Biochemist: The target is a bacterial MarR family transcriptional regulator: MELTSWISLALMRIGTGMATAFDRFFADLGVNQAQFRMLLAVWEHGGQEGIAPSQLAHHLLVERGTVSVMSQRMVKLGWLQRLSGPDRRSHRLVLTAAGGEVLERVAERATRLGSDTFANIGEEELRQTKRLLQLIEERLHEAKP

The starting minibinder is: MSEEEEEVYETQKEIYRRFLRILDRHKPRYERAKREGRGGSFFFFFFIDFLLRAKEKYEEEFE

Predicted complex (target, then binder):
């Protein structure tokens, strides 16, 4: 198999595996990994002004339609709140207190989890892997719609 | 500032404060694990790193 083809398939499998692990460890808290990633992105990048759905799609590397559907559901769950934007097409999203509580509950359980998929990997190998992944991500952000 | 904007700000500030308490509680363990080259759960490192980045980004705004 061509090396870049193998790496691409591996990233897809590893991404799925990490989402599955998240759901296994945290599903009884009522949150899945996709919802969790959105809560983090809204809080990390929105601050007090909130974040637009197009900005969320950019940070999450997903389609804007996916963001639209999932954010509507999370507003209905009471985890996100829509703010009036400067115009009707640019409403923004912020966490509610309940959304913050979900993140806090995940964080508390995460501190008790034990085994590590990164155990016994050298620091230099991790740095090289990080540099490669950052480059790939930047190029994915530069891709034309 | 409208009442909505003020309530949103206070909510985000309170979320930030709660996260700082989690960070302070677990940062010593995180730093020890890093120094020893020992992995913890990838969820643990992920969360503490997230809280550290959030602190750096929002420290001036919320403190």
């Amino acid at each position: 198999m061509e090396l870049t083809s193998w790496i691409s398939l591996a990233l897809m499998r590893i991404g799925t595996g990490m989402a599955t692990a998240f759901d296994r460890f945290f599903a009884d808290l009522g949150v899945n990994q996709a919802q969790f990633r959105m809560l983090l992105a809204v809080w990390e990048h929105g601050g007090q002004e909130g974040i637009a759905p197009s900005q969320l799609a950019h940070h999450l590397l997903v389609e804007r339609g996916t963001v639209s559907v999932m954010s509507q559901r999370m507003v209905k769950l009471g985890w996100l709140q829509r703010l009036s934007g400067p115009d009707r097409r640019s409403h923004r999203l912020v966490l509610t207190a309940a959304g913050g509580e979900v993140l806090e509950r995940v964080a508390e359980r995460a501190t008790r989890l034990g085994s590590d998929t990164f155990a016994n990997i050298g620091e230099e190998e991790l740095r090289q892997t990080k540099r490669l992944l950052q480059l790939i991500e930047e190029r994915l952000h530069e891709a034309k719609p | 500032m409208s009442e909505e904007e003020e309530e949103v700000y206070e909510t985000q500030k309170e979320i930030y404060r709660r996260f700082l308490r989690i960070l302070d509680r677990h940062k010593p363990r995180y730093e020890r694990a890093k120094r020893e080259g020992r992995g913890g759960s990838f969820f643990f490192f992920f969360f503490i790193d997230f809280l550290l980045r959030a602190k750096e980004k929002y420290e001036e705004e919320f403190e």

Structural biologist: All structures and binding outcomes here are computed predictions, not measurements.

Biochemist: Binder Val8, in helix 1, rests against target Leu83 and Val94. How does V8K affect binding strength?

Structural biologist: Predicted binding strength falls sharply. Lysine keeps the target's Leu83 but loses Val94, suggesting that a compact, branched side chain suits this nonpolar patch better. The starting design remains the parent, our best so far.

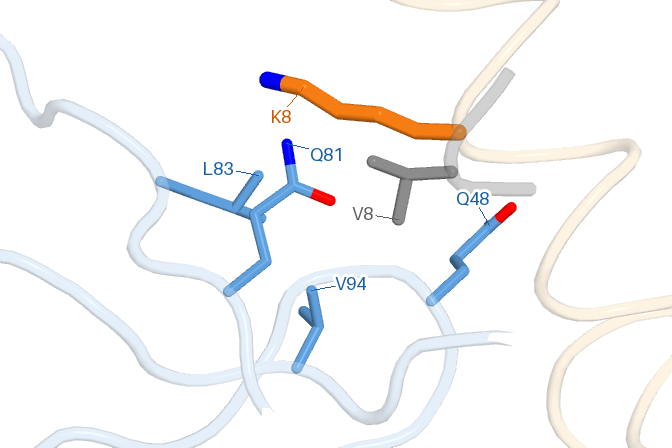
V8K, with the old side chain gray, the new one orange, and target Leu83 and Val94 blue. These views use one predicted model apiece and draw its polar contacts as dashes; only those that persist from model to model count as bonds in the text.

Biochemist: Binder Lys57, in helix 2, hydrogen-bonds to the backbone of target Glu44. Would you expect K57N to destabilise the complex?

Structural biologist: No, predicted stability stays about the same. Asparagine only grazes that glutamate, so the bond probably contributes little. The parent stays.

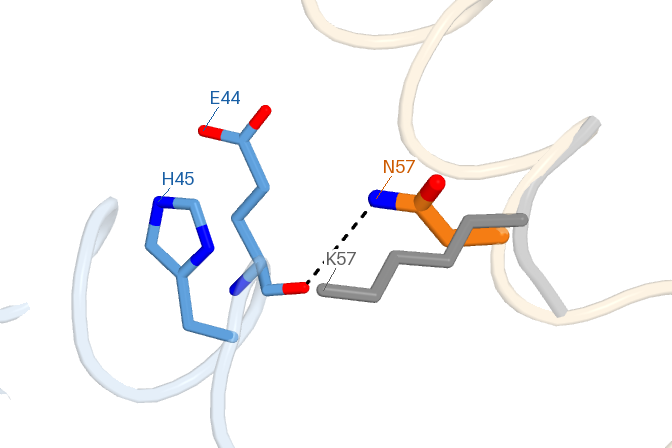
K57N beside target Glu44 and His45.

Biochemist: Besides that bond, binder Thr11 touches target Ala97, and binder Glu61 hydrogen-bonds to target Gln48. Do T11I, K57F and E61Y together improve recognition?

Structural biologist: No, predicted recognition worsens greatly, and the parent stays. Ile11 still meets target Ala97, but neither new ring finds a lasting partner, and binder Tyr58 loses its bonds to the target backbone at Glu44 and Gly47. The end of helix 2 may loosen.

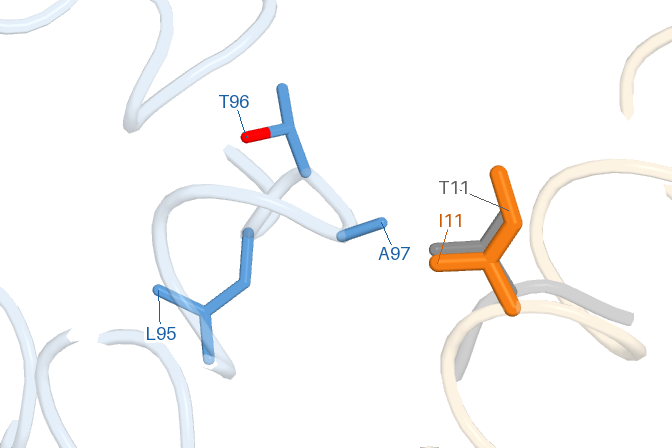
T11I near target Leu95, Thr96 and Ala97.

Biochemist: Binder Arg25, His26 and Gly40 contact target Glu108, Thr111 and Asp116 respectively, while Tyr58 bonds to the target backbone at Trp43, Glu44 and Gly47. Is the mutant with R25Y, H26Q, G40S and Y58L affinity-enhancing, affinity-reducing or affinity-neutral?

Structural biologist: Affinity-reducing in the model, so it is dropped. Gln26 keeps target Thr111 and Leu58 touches target Trp43, but the salt bridge at binder position 25 and the hydrogen bonds at 40 and 58 disappear. Those losses may outweigh new contacts nearby.

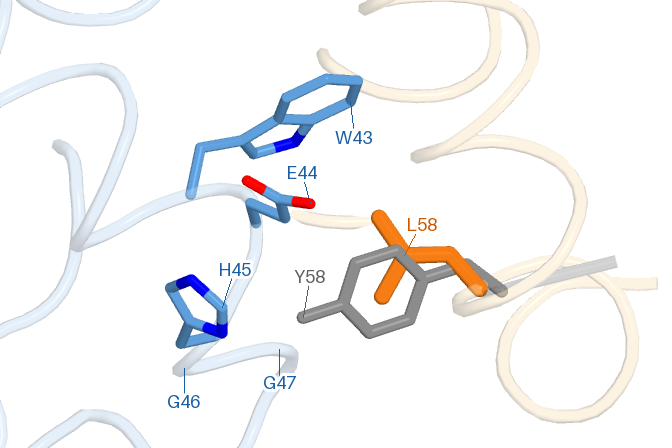
Y58L beside target Trp43, Glu44 and Gly47.

Biochemist: Binder Ile22, in helix 1, lies against target Glu104. Where does I22R fall: stronger binder, weaker binder or no change?

Structural biologist: A weaker binder, by prediction, although arginine forms salt bridges with target Glu104 and Glu108. Binder Phe43 and Tyr58 lose contacts, so accommodating it may shift the fit elsewhere. The parent stays.

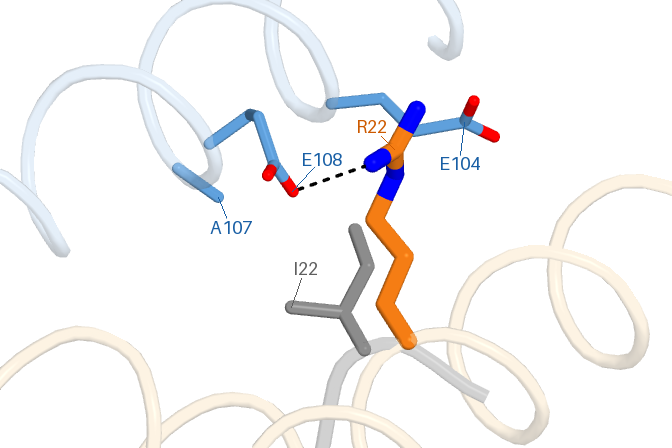
I22R among target Glu104, Ala107 and Glu108.

Biochemist: Binder Gln12 bonds to target Leu95's backbone, binder Tyr16 and Phe19 touch target Trp43, and binder Phe45 has no stable partner. What do Q12E, Y16F, F19P and F45W do to binding strength?

Structural biologist: Predicted binding strength drops steeply, and the mutant is discarded. No reliable bound arrangement emerges, so its contacts are unknown. Proline could disrupt helix 1, but its effect is not isolated.

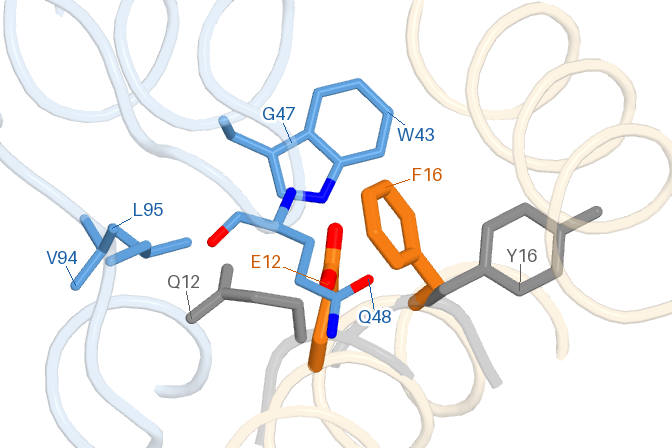
Q12E and Y16F with target Trp43, Gln48 and Leu95.

Biochemist: Binder Thr11, Tyr16 and Glu61 meet target Ala97, Trp43 and Gln48 respectively. Would T11V, Y16W and E61P, together with F45W, destabilise the complex?

Structural biologist: Yes, the modelled complex is destabilised, so the parent stays. Val11 and Trp16 retain their partners, and Trp45 finds none. Pro61 lets go of target Gln48 and may distort the end of helix 2.

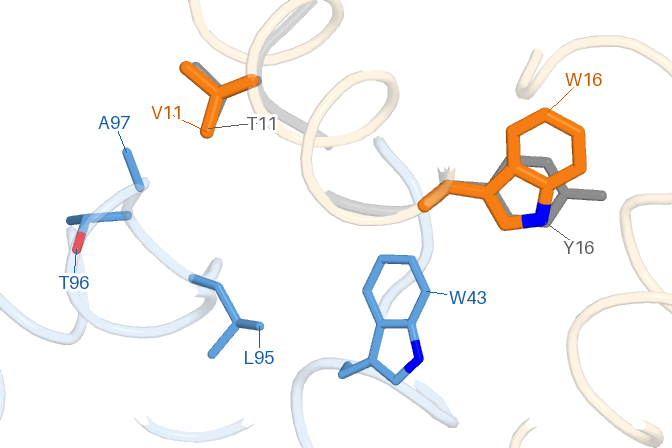
T11V and Y16W near target Trp43 and Ala97.

Biochemist: Binder Phe46, in helix 2, sits against target Phe36 and Leu40. Does F46M improve recognition?

Structural biologist: Yes, predicted recognition improves, making this the new parent. Methionine keeps only target Phe36, but the binder's loop gains contacts: Gly37 bonds to target Asn120, and Arg38 reaches target Glu123 and Leu126. A flexible side chain may let the loop settle closer.

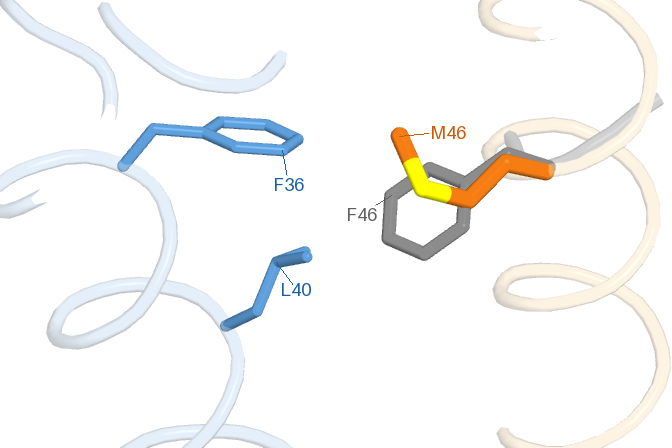
F46M beside target Phe36 and Leu40.

Biochemist: Binder Ser41 touches target Leu113 and bonds to Ser115, binder Phe44 covers target Thr111, and binder Phe62 brushes target Trp43. How would you categorise the effect of S41M, F44A and F62L on affinity?

Structural biologist: Strongly affinity-reducing in the prediction, so the parent stays. Ala44 still meets target Thr111, but Met41 hardly reaches its neighbours, and the loop's new hydrogen bond and salt bridge vanish. A bulkier loop residue and a missing ring could both contribute.

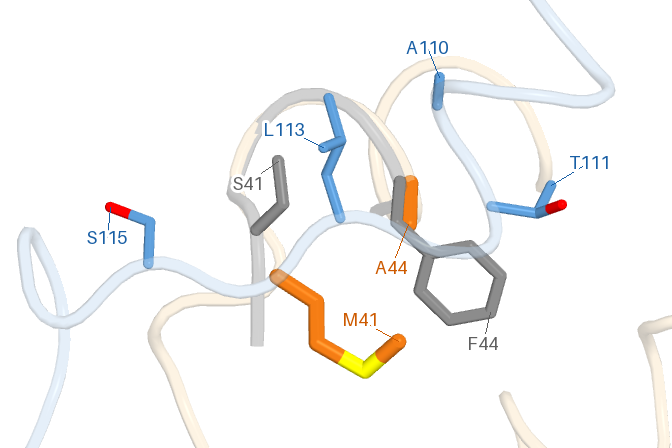
S41M and F44A near target Thr111, Leu113 and Ser115.

Biochemist: Binder Arg25 now skims target Glu108, Met46 touches target Phe36, and Arg53 pairs with target Glu44. Do R25K, M46V and R53E give a stronger binder, a weaker one or no change?

Structural biologist: A weaker binder is predicted, and the swaps are dropped. Lys25 makes a salt bridge, but Val46 loses target Phe36, and Glu53 puts a negative charge beside target Glu44, probably repelling it.

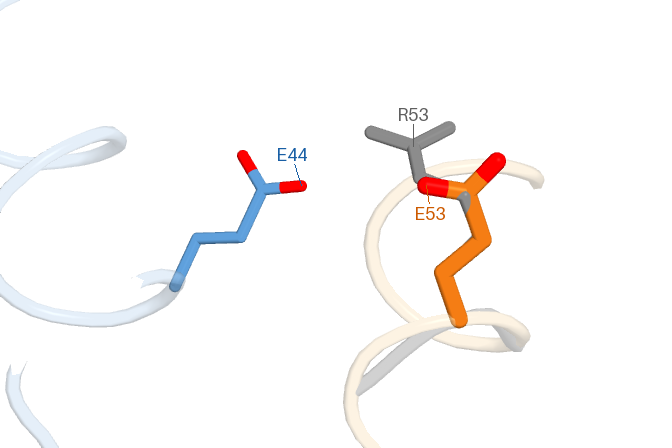
R53E beside target Glu44.

Biochemist: Binder Phe19 touches target Trp43 and Leu103, His26 meets target Thr111, Met46 meets target Phe36, and binder Leu52 has no regular partner. How do F19Y, H26Y, M46F and L52E affect binding strength?

Structural biologist: Computed binding strength decreases greatly, so the parent stays. Tyr19 bonds to target Gly100's backbone, while binder Gln12 and Ile15 lose contacts with target Trp43. The hydroxyl may displace helix 1, though this mutant also undoes the helpful swap at 46.

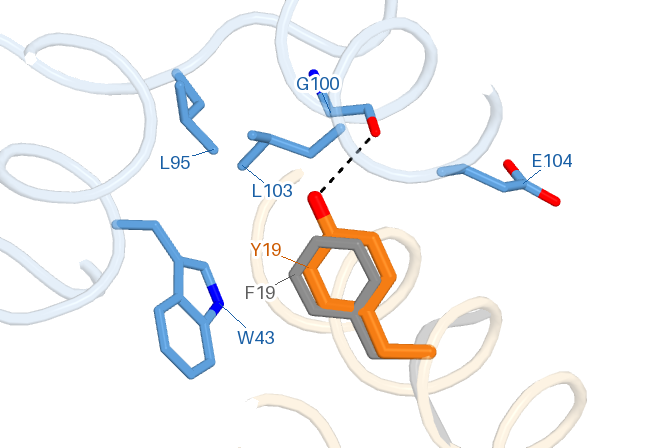
F19Y among target Trp43, Gly100 and Leu103.

Biochemist: Binder Phe43 nestles against target Ala21, Phe22, Phe25 and Phe26, and binder Phe50 against target Leu40, Trp43 and Glu44. Would F43L and F50L, along with F19Y, destabilise the complex?

Structural biologist: Yes, severe destabilisation is predicted, and the parent stays. Both leucines cover less of the target, and Tyr19 again makes its backbone bond as helix 1 loses contacts with target Trp43. Poorer nonpolar packing is a plausible cause.

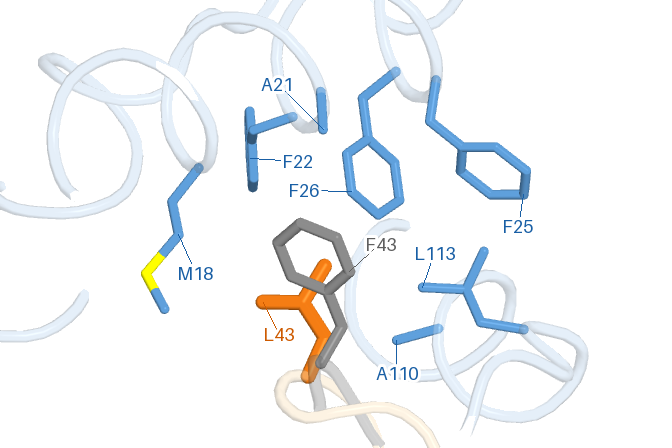
F43L near target Phe22, Phe25, Phe26 and Leu113.

Biochemist: Binder Gly40 bonds to target Asp116, Lys57 bonds to target Glu44, and Phe47 touches target Phe36, Leu103, Val106 and Ala107. Do G40E, F47A and K57L improve recognition?

Structural biologist: Yes, modelled recognition improves, and this becomes the parent. Glu40 has no lasting contact, Ala47 keeps only target Ala107, and Leu57 leans on target Glu44. Binder Ser41 gains a bond to target Leu113's backbone. Removing the ring might allow closer seating, but the contacts do not clearly explain the gain.

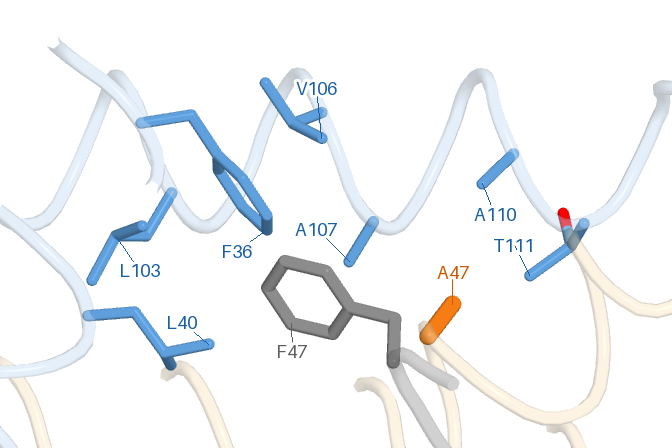
F47A among target Phe36, Leu103, Val106 and Ala107.

Biochemist: In this parent, Tyr9 touches target Gln48, Arg25 pairs with target Glu108, and His26 meets target Thr111. Are Y9R, R25K and H26N together affinity-enhancing, reducing or neutral?

Structural biologist: Markedly affinity-reducing, by prediction, so they are dropped. Arg9 bonds to target Gln48 and Asn26 keeps target Thr111, but Lys25 loses the salt bridge. That may matter, although lysine makes this bridge in an earlier mutant.

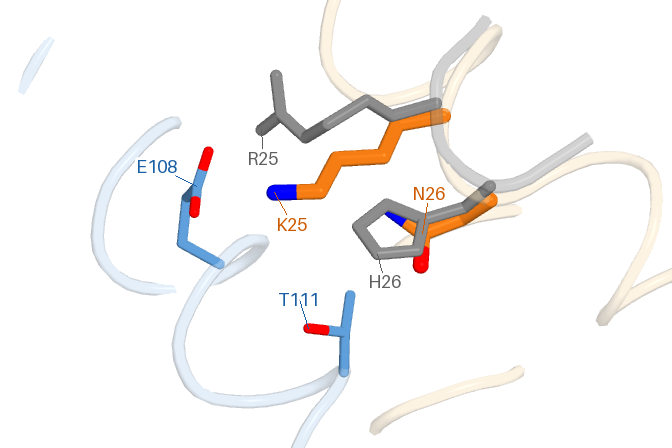
H26N and R25K beside target Glu108 and Thr111.

Biochemist: Binder Ser41 bonds to target Leu113, Phe43 covers a patch including target Phe25 and Phe26, and Tyr58 bonds to target Trp43 and Gly47. Sort the mutant with S41G, F43R and Y58K: stronger, weaker or no change?

Structural biologist: Essentially no predicted change, so the parent stays. Gly41 loses the bond, Arg43 lies against target Phe25 and Leu113, and Lys58 still bonds to target Trp43. The long side chains may partly substitute for the rings.

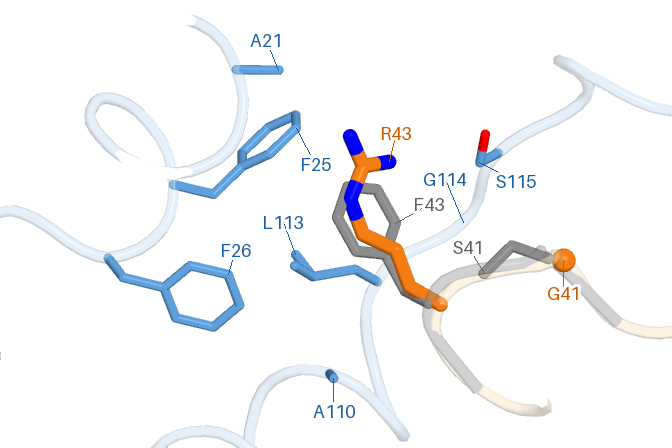
F43R and S41G near target Phe25, Leu113 and Ser115.

Biochemist: Binder Tyr9 touches target Gln48, Gln12 bonds to target Leu95, Ile22 meets target Glu104 and Glu108, and binder Leu20 has no consistent partner. What is the impact of Y9R, Q12R, L20K and I22V?

Structural biologist: Predicted binding strength increases, and all four carry forward. Arg9 bonds to target Gln48, while Arg12 bonds to target Trp43's backbone and lies along Gly47 and Gln48. Val22 keeps target Glu108, and Lys20 remains unengaged. The arginines may take over as binder Tyr58 loses its hold there, but no single swap can be credited.

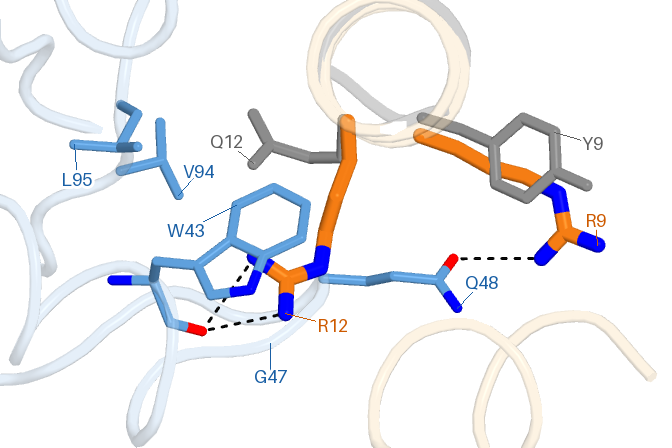
Q12R and Y9R beside target Trp43, Gly47 and Gln48.

Biochemist: Which design is best overall?

Structural biologist: That last mutant, predicted to be far better than the start. It carries Y9R, Q12R, L20K, I22V, G40E, F46M, F47A and K57L, and its interface is confidently modelled: MSEEEEEVRETRKEIYRRFKRVLDRHKPRYERAKREGRGESFFFFMAIDFLLRAKELYEEEFE

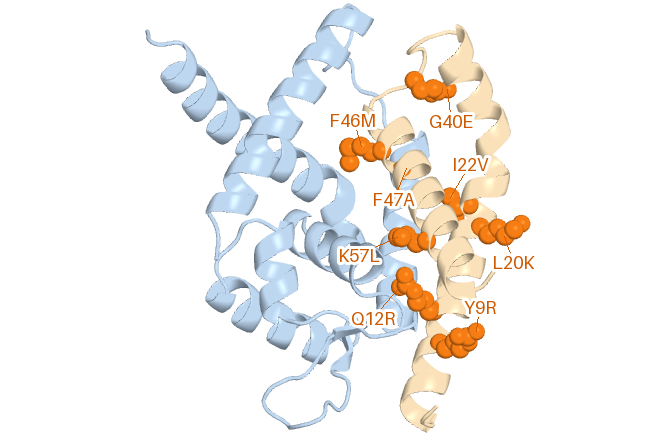
The final complex, with the target pale blue, the binder pale orange and side chains changed from the start as orange spheres.

Biochemist: What does this target want from a binder?

Structural biologist: The predictions favour a nonpolar core with polar edges. On helix 1, that means compact Val8 against target Leu83 and Val94, with Ile15 and Phe19 around target Trp43. On helix 2, Phe50 covers target Phe36, Leu40 and Leu103, Phe44 meets target Thr111, and Phe42 meets target Phe118. Bigger is not always better: methionine is favoured over phenylalanine at binder position 46, and alanine works at 47 alongside other swaps.

At the edges, the best model pairs binder Arg18 and Arg25 with target Glu104 and Glu108, and places binder Arg9 and Arg12 near target Gln48. Binder position 57 tolerates change, as do 41, 43 and 58 in one combination.

The predictions disfavour lysine at binder position 8 and arginine at 22, despite the latter's added salt bridges. Less certainly, since these come from combined swaps, they argue against tyrosine at 19, prolines in the helices, and a negative charge facing target Glu44.